Student: What is the target?

Tutor: It is a DUF1476 domain-containing protein from an unclassified Bradyrhizobium, possibly just one domain of it.

Student: The design starts from these sequences.

Target: MTTFDKREEAFEKKFALEADLKFKAEARGNRLFALWAAEQLGLTGDAAVAYAKEQLAAVFAEGGETAVIRKITGDFAAKGLNFTPDNIRIRWREFFAEALAQLKTGG

Starting minibinder, 65 residues: QPPPSKAIKAIMFLYNTYYDNESEEMEELKEVLEDWEKAGGKNQEEIEKKAIKALIRFILTHILN

Co-folded model of the target and the binder:
Amino acid sequence: MTTFDKREEAFEKKFALEADLKFKAEARGNRLFALWAAEQLGLTGDAAVAYAKEQLAAVFAEGGETAVIRKITGDFAAKGLNFTPDNIRIRWREFFAEALAQLKTGG
Amino acid sequence: QPPPSKAIKAIMFLYNTYYDNESEEMEELKEVLEDWEKAGGKNQEEIEKKAIKALIRFILTHILN
């Protein structure tokens, strides 16, 4: 393996590791967010788990993050919770940052 | 062939990243990609449903466990 081949291989490995970390942080952050949202809605046990699975699936559906935020805003409004879509988006970002921190500490 | 959806792109990513995973969940991801490629743009609603289901199973089993 030449020096050029080793450099190209190292770049590809680093890119793959970063993409893997990002994917894991997005999945973990979505779960943290969905469980927080379920708690706000008064869901417990199997209902909270089902709600979290629904939100994970919605992230991969058409509309993605925007559609999830809009749905959760509506769910909250129906319960009399006055979160704006912007407030919910900020929480989404906070949970992503928390998930990334957990992954970096092994947790 | 239409461009891959977000779900199909995620499956492509997982299949390439976890290439040595030999689980039933990985086999299901592979089947979705084969179905998507064979369909040539047809049955996209059914393929998308299958994709999301397979993706969630893989994530819950191998990513978030």

Where do they meet?

Tutor: The binder's first and third helices lie against two helical stretches of the target, A19 to R31 and K53 to F60, and the loop that follows. Target F23, L56 and F60 offer hydrophobic surface, with charged residues such as D20, K53 and R31 around them. The structures here are models, and every effect on binding is a prediction drawn from them.

Student: Each step mutates the baseline, the best binder so far. What happens with K6->R and L55->A?

Tutor: The pair is predicted to be strongly deleterious. In helix 1, arginine keeps the lysine's hydrogen bond to the backbone of target V59 but packs against G64 instead of F60. In helix 3, alanine gives up the leucine's contact with target F60. Binder I63 gains target F23, while binder I52 loses target A61. Uncovering the F60 ring may be the main cost, though the two mutations cannot be separated here.

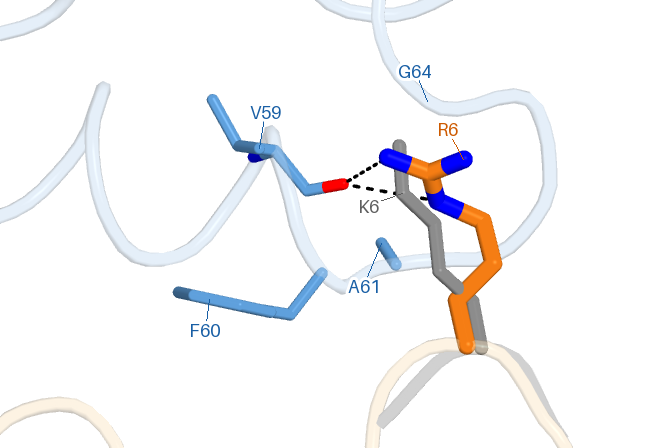
K6->R beside target V59, F60, A61 and G64, with the old side chain gray, the new one orange and target residues blue. These views use one predicted model apiece and draw its polar contacts as dashes; a bond that most other predictions lack is treated as absent in the text.

Student: What about L55->I with I56->Y?

Tutor: This variant is predicted to bind far more weakly. In the baseline, binder L55 touches target F60, and binder I56 touches target L56 and A57. The variant has no reliable pose, so its contacts are unknown. Branching nearer the backbone at 55 or a large ring at 56 could spoil the fit.

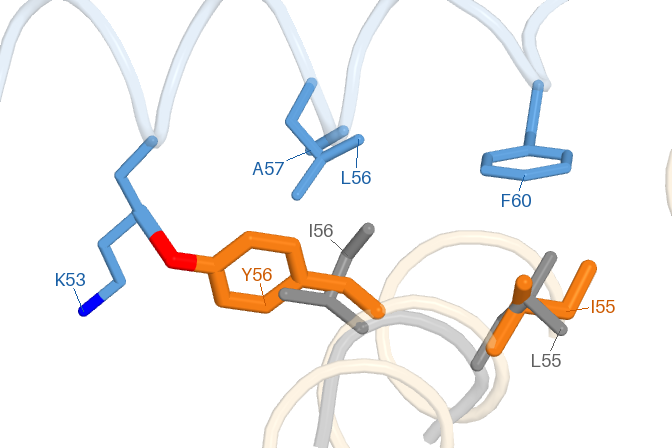
I56->Y and L55->I with target K53, L56, A57 and F60.

Student: And Y19->F, in a binder loop?

Tutor: It is predicted to be beneficial and becomes the baseline. The mutation removes only a hydroxyl group. Neither residue holds a steady contact with the target, so the contacts do not explain the gain.

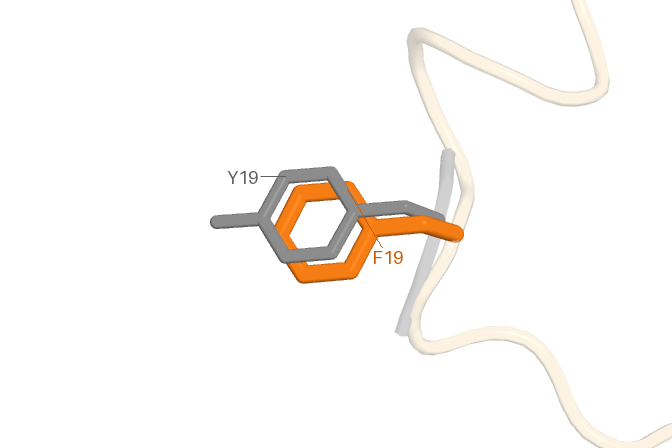
Y19->F, with no target residue near enough to be drawn.

Student: How does L64->E fare?

Tutor: It is predicted to be highly deleterious. This leucine, just past helix 3, lies against target A27, R28 and R31, and its backbone hydrogen-bonds to R31. Glutamate might seem a good partner for arginines, but the complex becomes uncertain. Leucine probably suits the alanine and the nonpolar stems of those arginines better than a charge does.

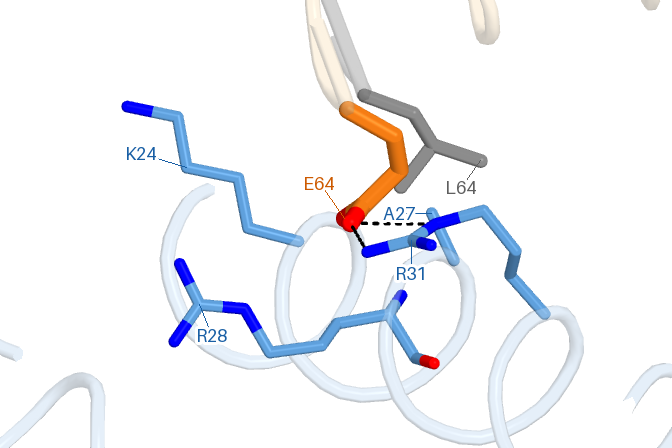
L64->E among target K24, A27, R28 and R31.

Student: Suppose L64->I comes with L60->K.

Tutor: The binder is predicted to bind much more weakly, and it cannot be placed with confidence. Binder L60 normally packs against target K53 and L56, so lysine could bring like charges together. Isoleucine may also fit the patch around target A27 less well. Either could be responsible.

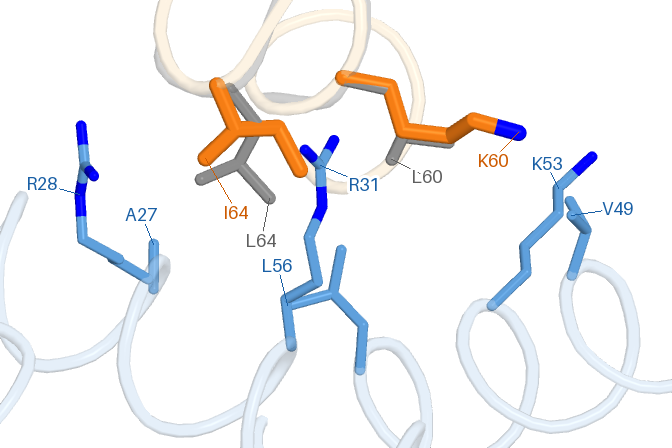
L64->I and L60->K overlaid on the baseline pose, near target A27, R28, R31, K53 and L56.

Student: What does F13->W do?

Tutor: This single mutation is predicted to be severely deleterious. The phenylalanine reaches from helix 1 to target A19, D20 and F23, whereas tryptophan yields no dependable pose. Both are aromatic, which suggests that the larger double ring does not fit here.

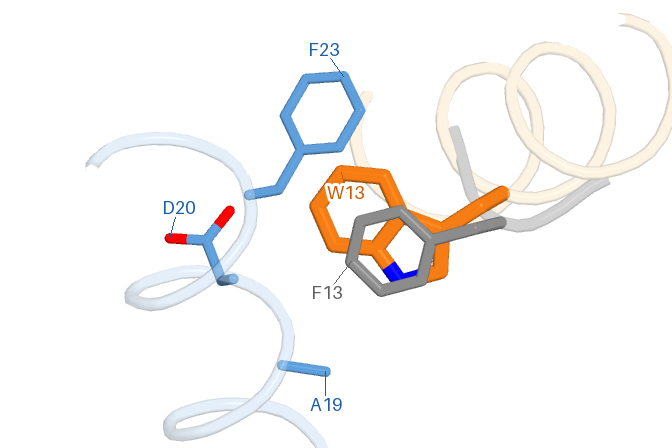
F13->W beside target A19, D20 and F23.

Student: How about I59->F and I63->V?

Tutor: Together they are predicted to weaken binding greatly. Binder I59 sits among target F23, L56 and F60, and binder I63 rests on target K24. With the new arrangement unresolved, one can only infer that a ring crowds position 59 or that valine falls short at 63.

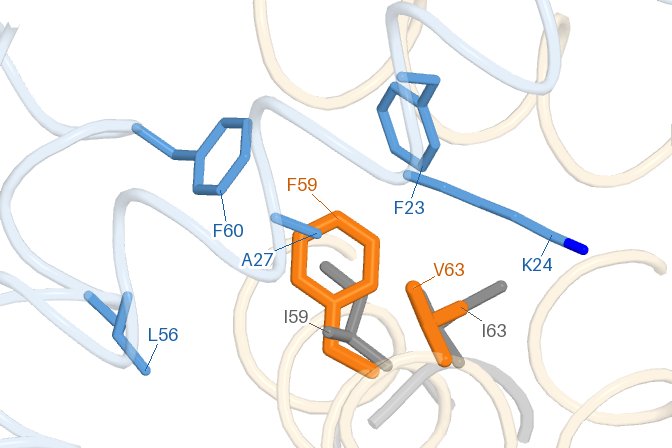
I59->F and I63->V with target F23, K24, A27, L56 and F60.

Student: What follows from L14->Y and N65->M?

Tutor: The result is predicted to bind far more weakly, with no trustworthy pose. Binder L14 packs against target F23, while the terminal N65 has no lasting target contact. That makes the bulkier, more polar tyrosine the likelier cause, although it is not tested alone.

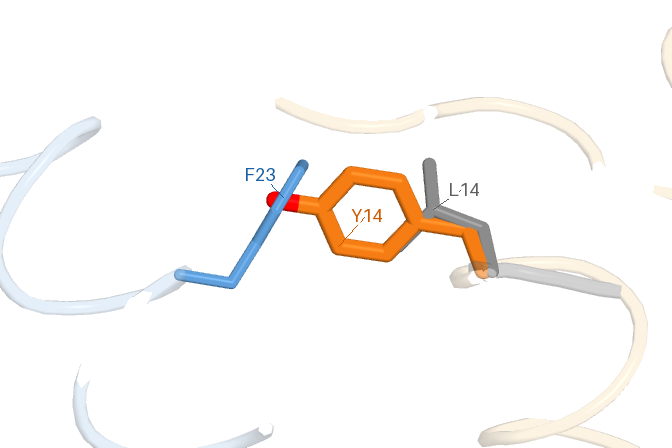
L14->Y overlaid on the baseline pose, next to target F23.

Student: And I56->V with I59->T?

Tutor: This variant is predicted to bind more tightly, and both mutations join the baseline. Valine keeps target L56 and A57 and exchanges K53 for F60. Threonine keeps target L56 but releases F23 and F60. Elsewhere, binder K6 gains a backbone hydrogen bond to target E62 and binder I63 reaches target F23, while binder A10 and I52 lose target F60 and K6 stops packing against target V59. Smaller branched side chains may let helix 3 settle more comfortably, but the credit belongs to the pair.

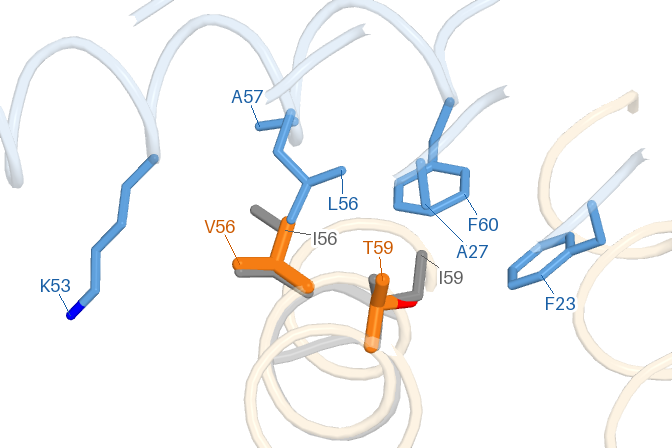
I56->V and I59->T facing target F23, K53, L56, A57 and F60.

Student: What if V56->I is combined with L60->V?

Tutor: That is predicted to be strongly deleterious. Binder V56 contacts target L56, A57 and F60, and binder L60 contacts target K53 and L56; the variant's placement is unclear. Earlier baselines accommodate isoleucine at 56, so suspicion leans toward the short valine at 60, or toward the combination.

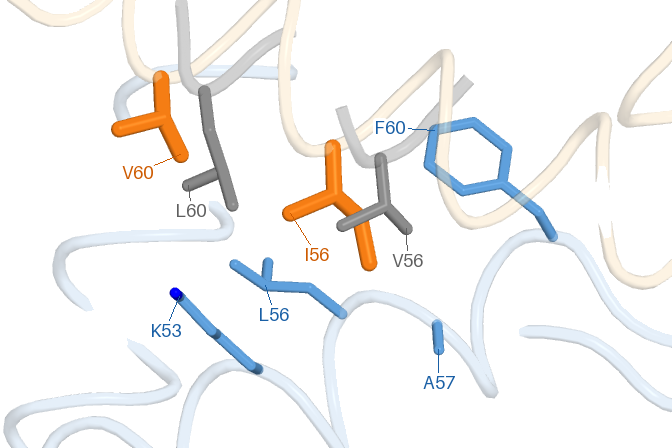
V56->I and L60->V near target K53, L56, A57 and F60.

Student: How do K6->N and L55->F turn out?

Tutor: They are predicted to be very deleterious, leaving no credible pose. Binder K6 hydrogen-bonds to the backbone of target V59, touches F60 and makes a backbone hydrogen bond to E62. Asparagine may lack the reach for all of that, and phenylalanine may be too bulky where binder L55 meets target F60.

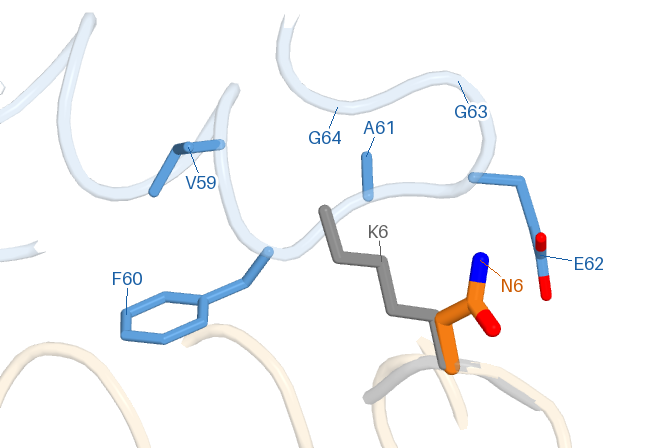
K6->N overlaid on the baseline pose, along target V59 through G64.

Student: What about T59->F and L60->I?

Tutor: This binder is predicted to bind much more weakly. Both original residues touch target L56, with binder L60 also against target K53, and the variant's contacts cannot be read reliably. Phenylalanine at 59 again accompanies a large loss, hinting at limited room, but isoleucine at 60 could contribute.

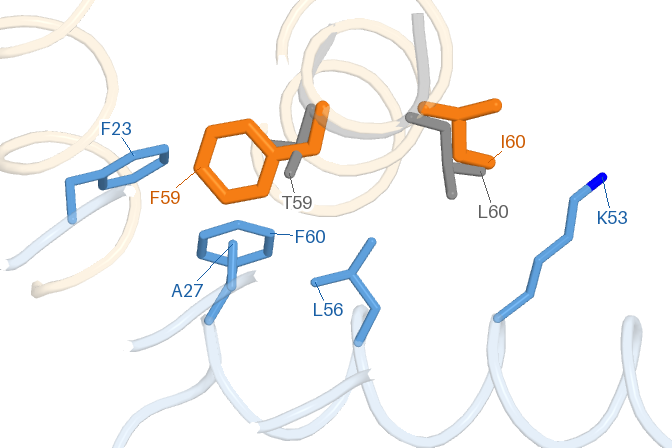
T59->F and L60->I overlaid on the baseline pose, by target F23, K53, L56 and F60.

Student: And L60->E by itself?

Tutor: It is predicted to be neutral, so the baseline keeps leucine. Glutamate preserves the packing against target K53 and L56 and adds a salt bridge to K53. Meanwhile, binder E48 comes close to the similarly charged target E62. That repulsion, or the cost of drawing glutamate out of water, may cancel the benefit.

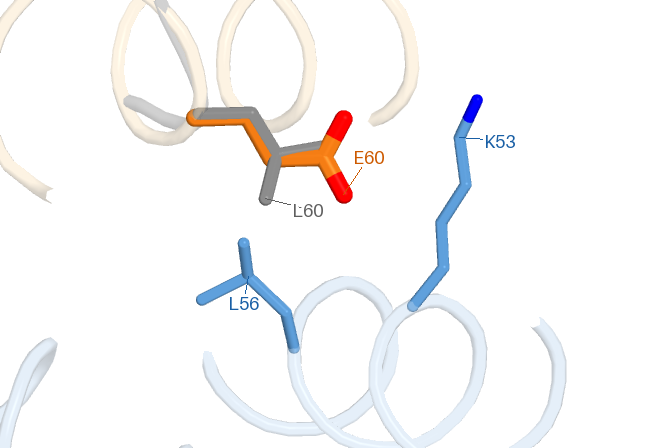
L60->E beside target K53 and L56.

Student: What do V56->W and T59->Y do?

Tutor: They are predicted to be highly deleterious. The baseline's valine and threonine both lie against target L56, and the valine also meets A57 and F60. No convincing pose emerges with two large rings there, plausibly because they hold helix 3 away from the target.

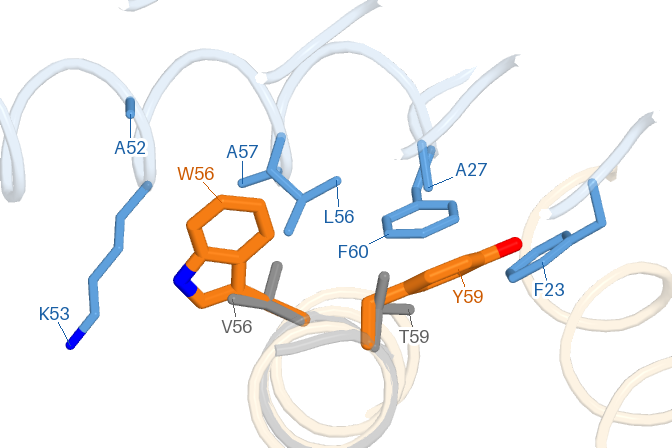
V56->W and T59->Y overlaid on the baseline pose, near target F23, L56, A57 and F60.

Student: How does K6->R do alongside M12->I?

Tutor: The pair is predicted to be beneficial and is carried forward. Arginine keeps the lysine's contacts, adds a hydrogen bond to the backbone of target A61, and packs against E62 and G64. Its guanidinium group can donate several hydrogen bonds, which suits exposed backbone carbonyls. Binder T59 also gains target F60, though binder E48 approaches the like charge of target E62.

Position 12 has no steady target contact before or after, so arginine is the more visible explanation, without being isolated. Its earlier poor showing may reflect the accompanying L55->A.

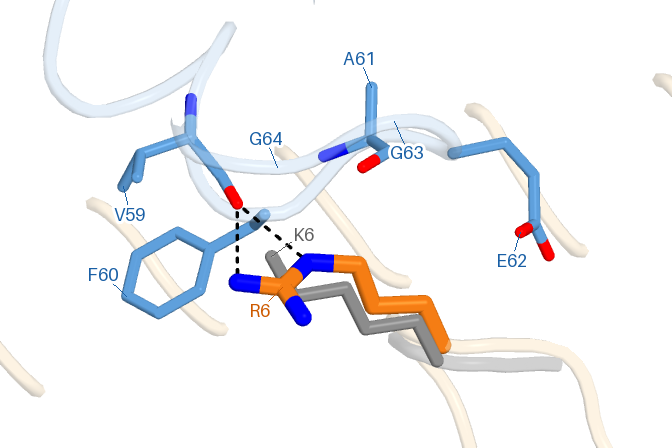
K6->R along target V59, F60, A61, E62, G63 and G64.

Student: What happens with L55->D and L60->F?

Tutor: The variant is predicted to bind far more weakly, and its position on the target is uncertain. Aspartate puts a charge where leucine covers target F60, probably a poor match. Phenylalanine may also crowd target K53 and L56, the partners of binder L60.

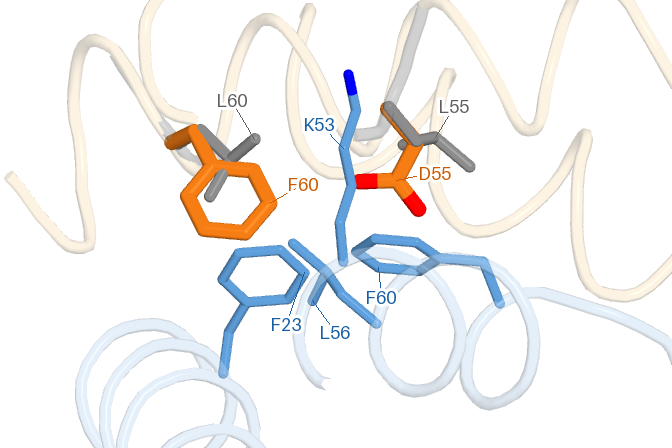
L60->F and L55->D overlaid on the baseline pose, with target F23, K53, L56 and F60.

Student: And A7->V with I52->M?

Tutor: These are predicted to be severely deleterious. Binder A7 only grazes target F60, while binder I52 lies against target A57 and A61. Without a reliable pose the cause stays open: valine adds bulk and favors helices less than alanine, and flexible methionine may fit the target alanines less snugly.

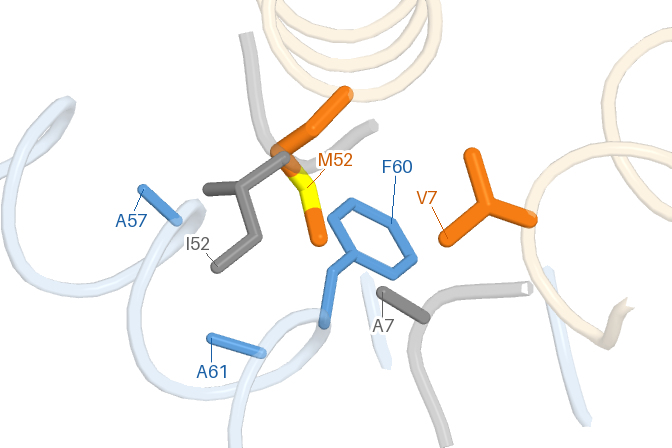
I52->M and A7->V near target A57, F60 and A61.

Student: What about R6->K with L55->Y?

Tutor: This combination is predicted to bind much more weakly and gives no settled pose. It replaces the arginine bonded to the backbone of target V59 and A61, and the leucine against target F60. Since lysine serves in earlier baselines, tyrosine at 55 is the stronger suspect.

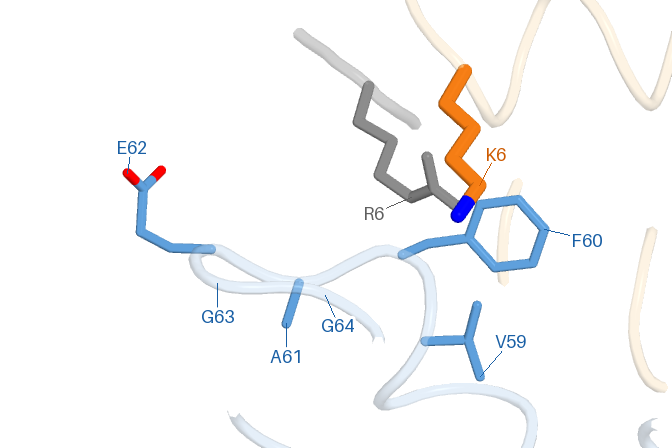
R6->K beside target V59 through G64.

Student: How do I63->T and L64->I fare?

Tutor: They are predicted to be strongly deleterious. Position 63 trades packing against target F23 and K24 for a hydrogen bond to R31. Position 64 shifts from target A27, R28 and R31 to K24 and A27, its backbone now bonding to R28 instead of R31.

The rearrangement spreads. Binder A10 gains target F23, binder F13 swaps target A19 for K24, and the backbone of binder N65 bonds to target K24, while binder R6 loses its packing against target F60 and G64. The new contacts apparently do not repay the lost ones.

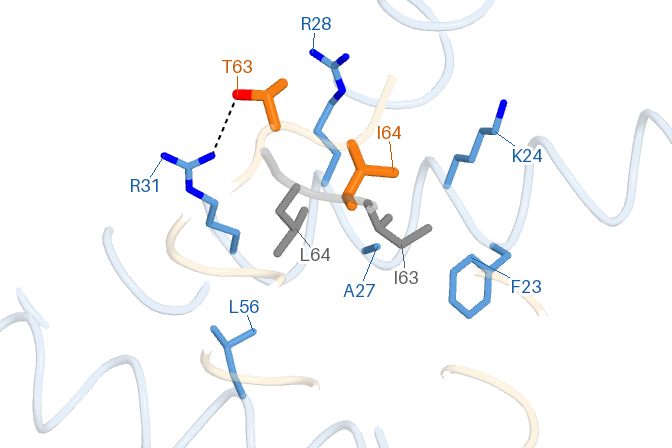
L64->I and I63->T with target F23, K24, A27, R28 and R31.

Student: Which design is best overall?

Tutor: It is the baseline carrying K6->R, M12->I, Y19->F, I56->V and I59->T. It is predicted to bind far more tightly than the start, and its interface is modeled with confidence.

Final binder: QPPPSRAIKAIIFLYNTYFDNESEEMEELKEVLEDWEKAGGKNQEEIEKKAIKALVRFTLTHILN

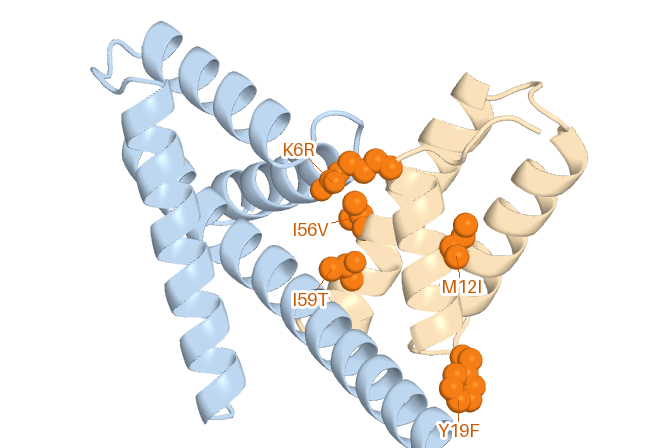
The whole final complex, with the target pale blue, the binder pale orange and side chains that differ from the start as orange spheres.

Student: So what does this target want from a binder?

Tutor: The predictions favor closely fitted hydrophobic packing with hydrogen bonds at its edges. Around target F23, that means binder F13, L14 and I63. Across target L56 to A61, it means binder I52 and L55, with small branched residues at 56 and 59, best as valine and threonine together. Binder L64 suits target A27 and the neighboring arginines, while position 60 accepts leucine or glutamate beside target K53.

At the edges, the models favor a long, positive hydrogen-bond donor at binder position 6, arginine in the best design, for the backbone of target V59 and A61. Binder Y18 bonds to target D20 throughout the starting and final models' shared site, and phenylalanine is preferred at binder position 19 for reasons the contacts leave unexplained.

The clearest mutations to avoid are F13->W and L64->E, each predicted to be very costly alone. The predictions also discourage aromatic rings at binder positions 56 and 59 and replacing binder L55, though that evidence comes entirely from paired mutations.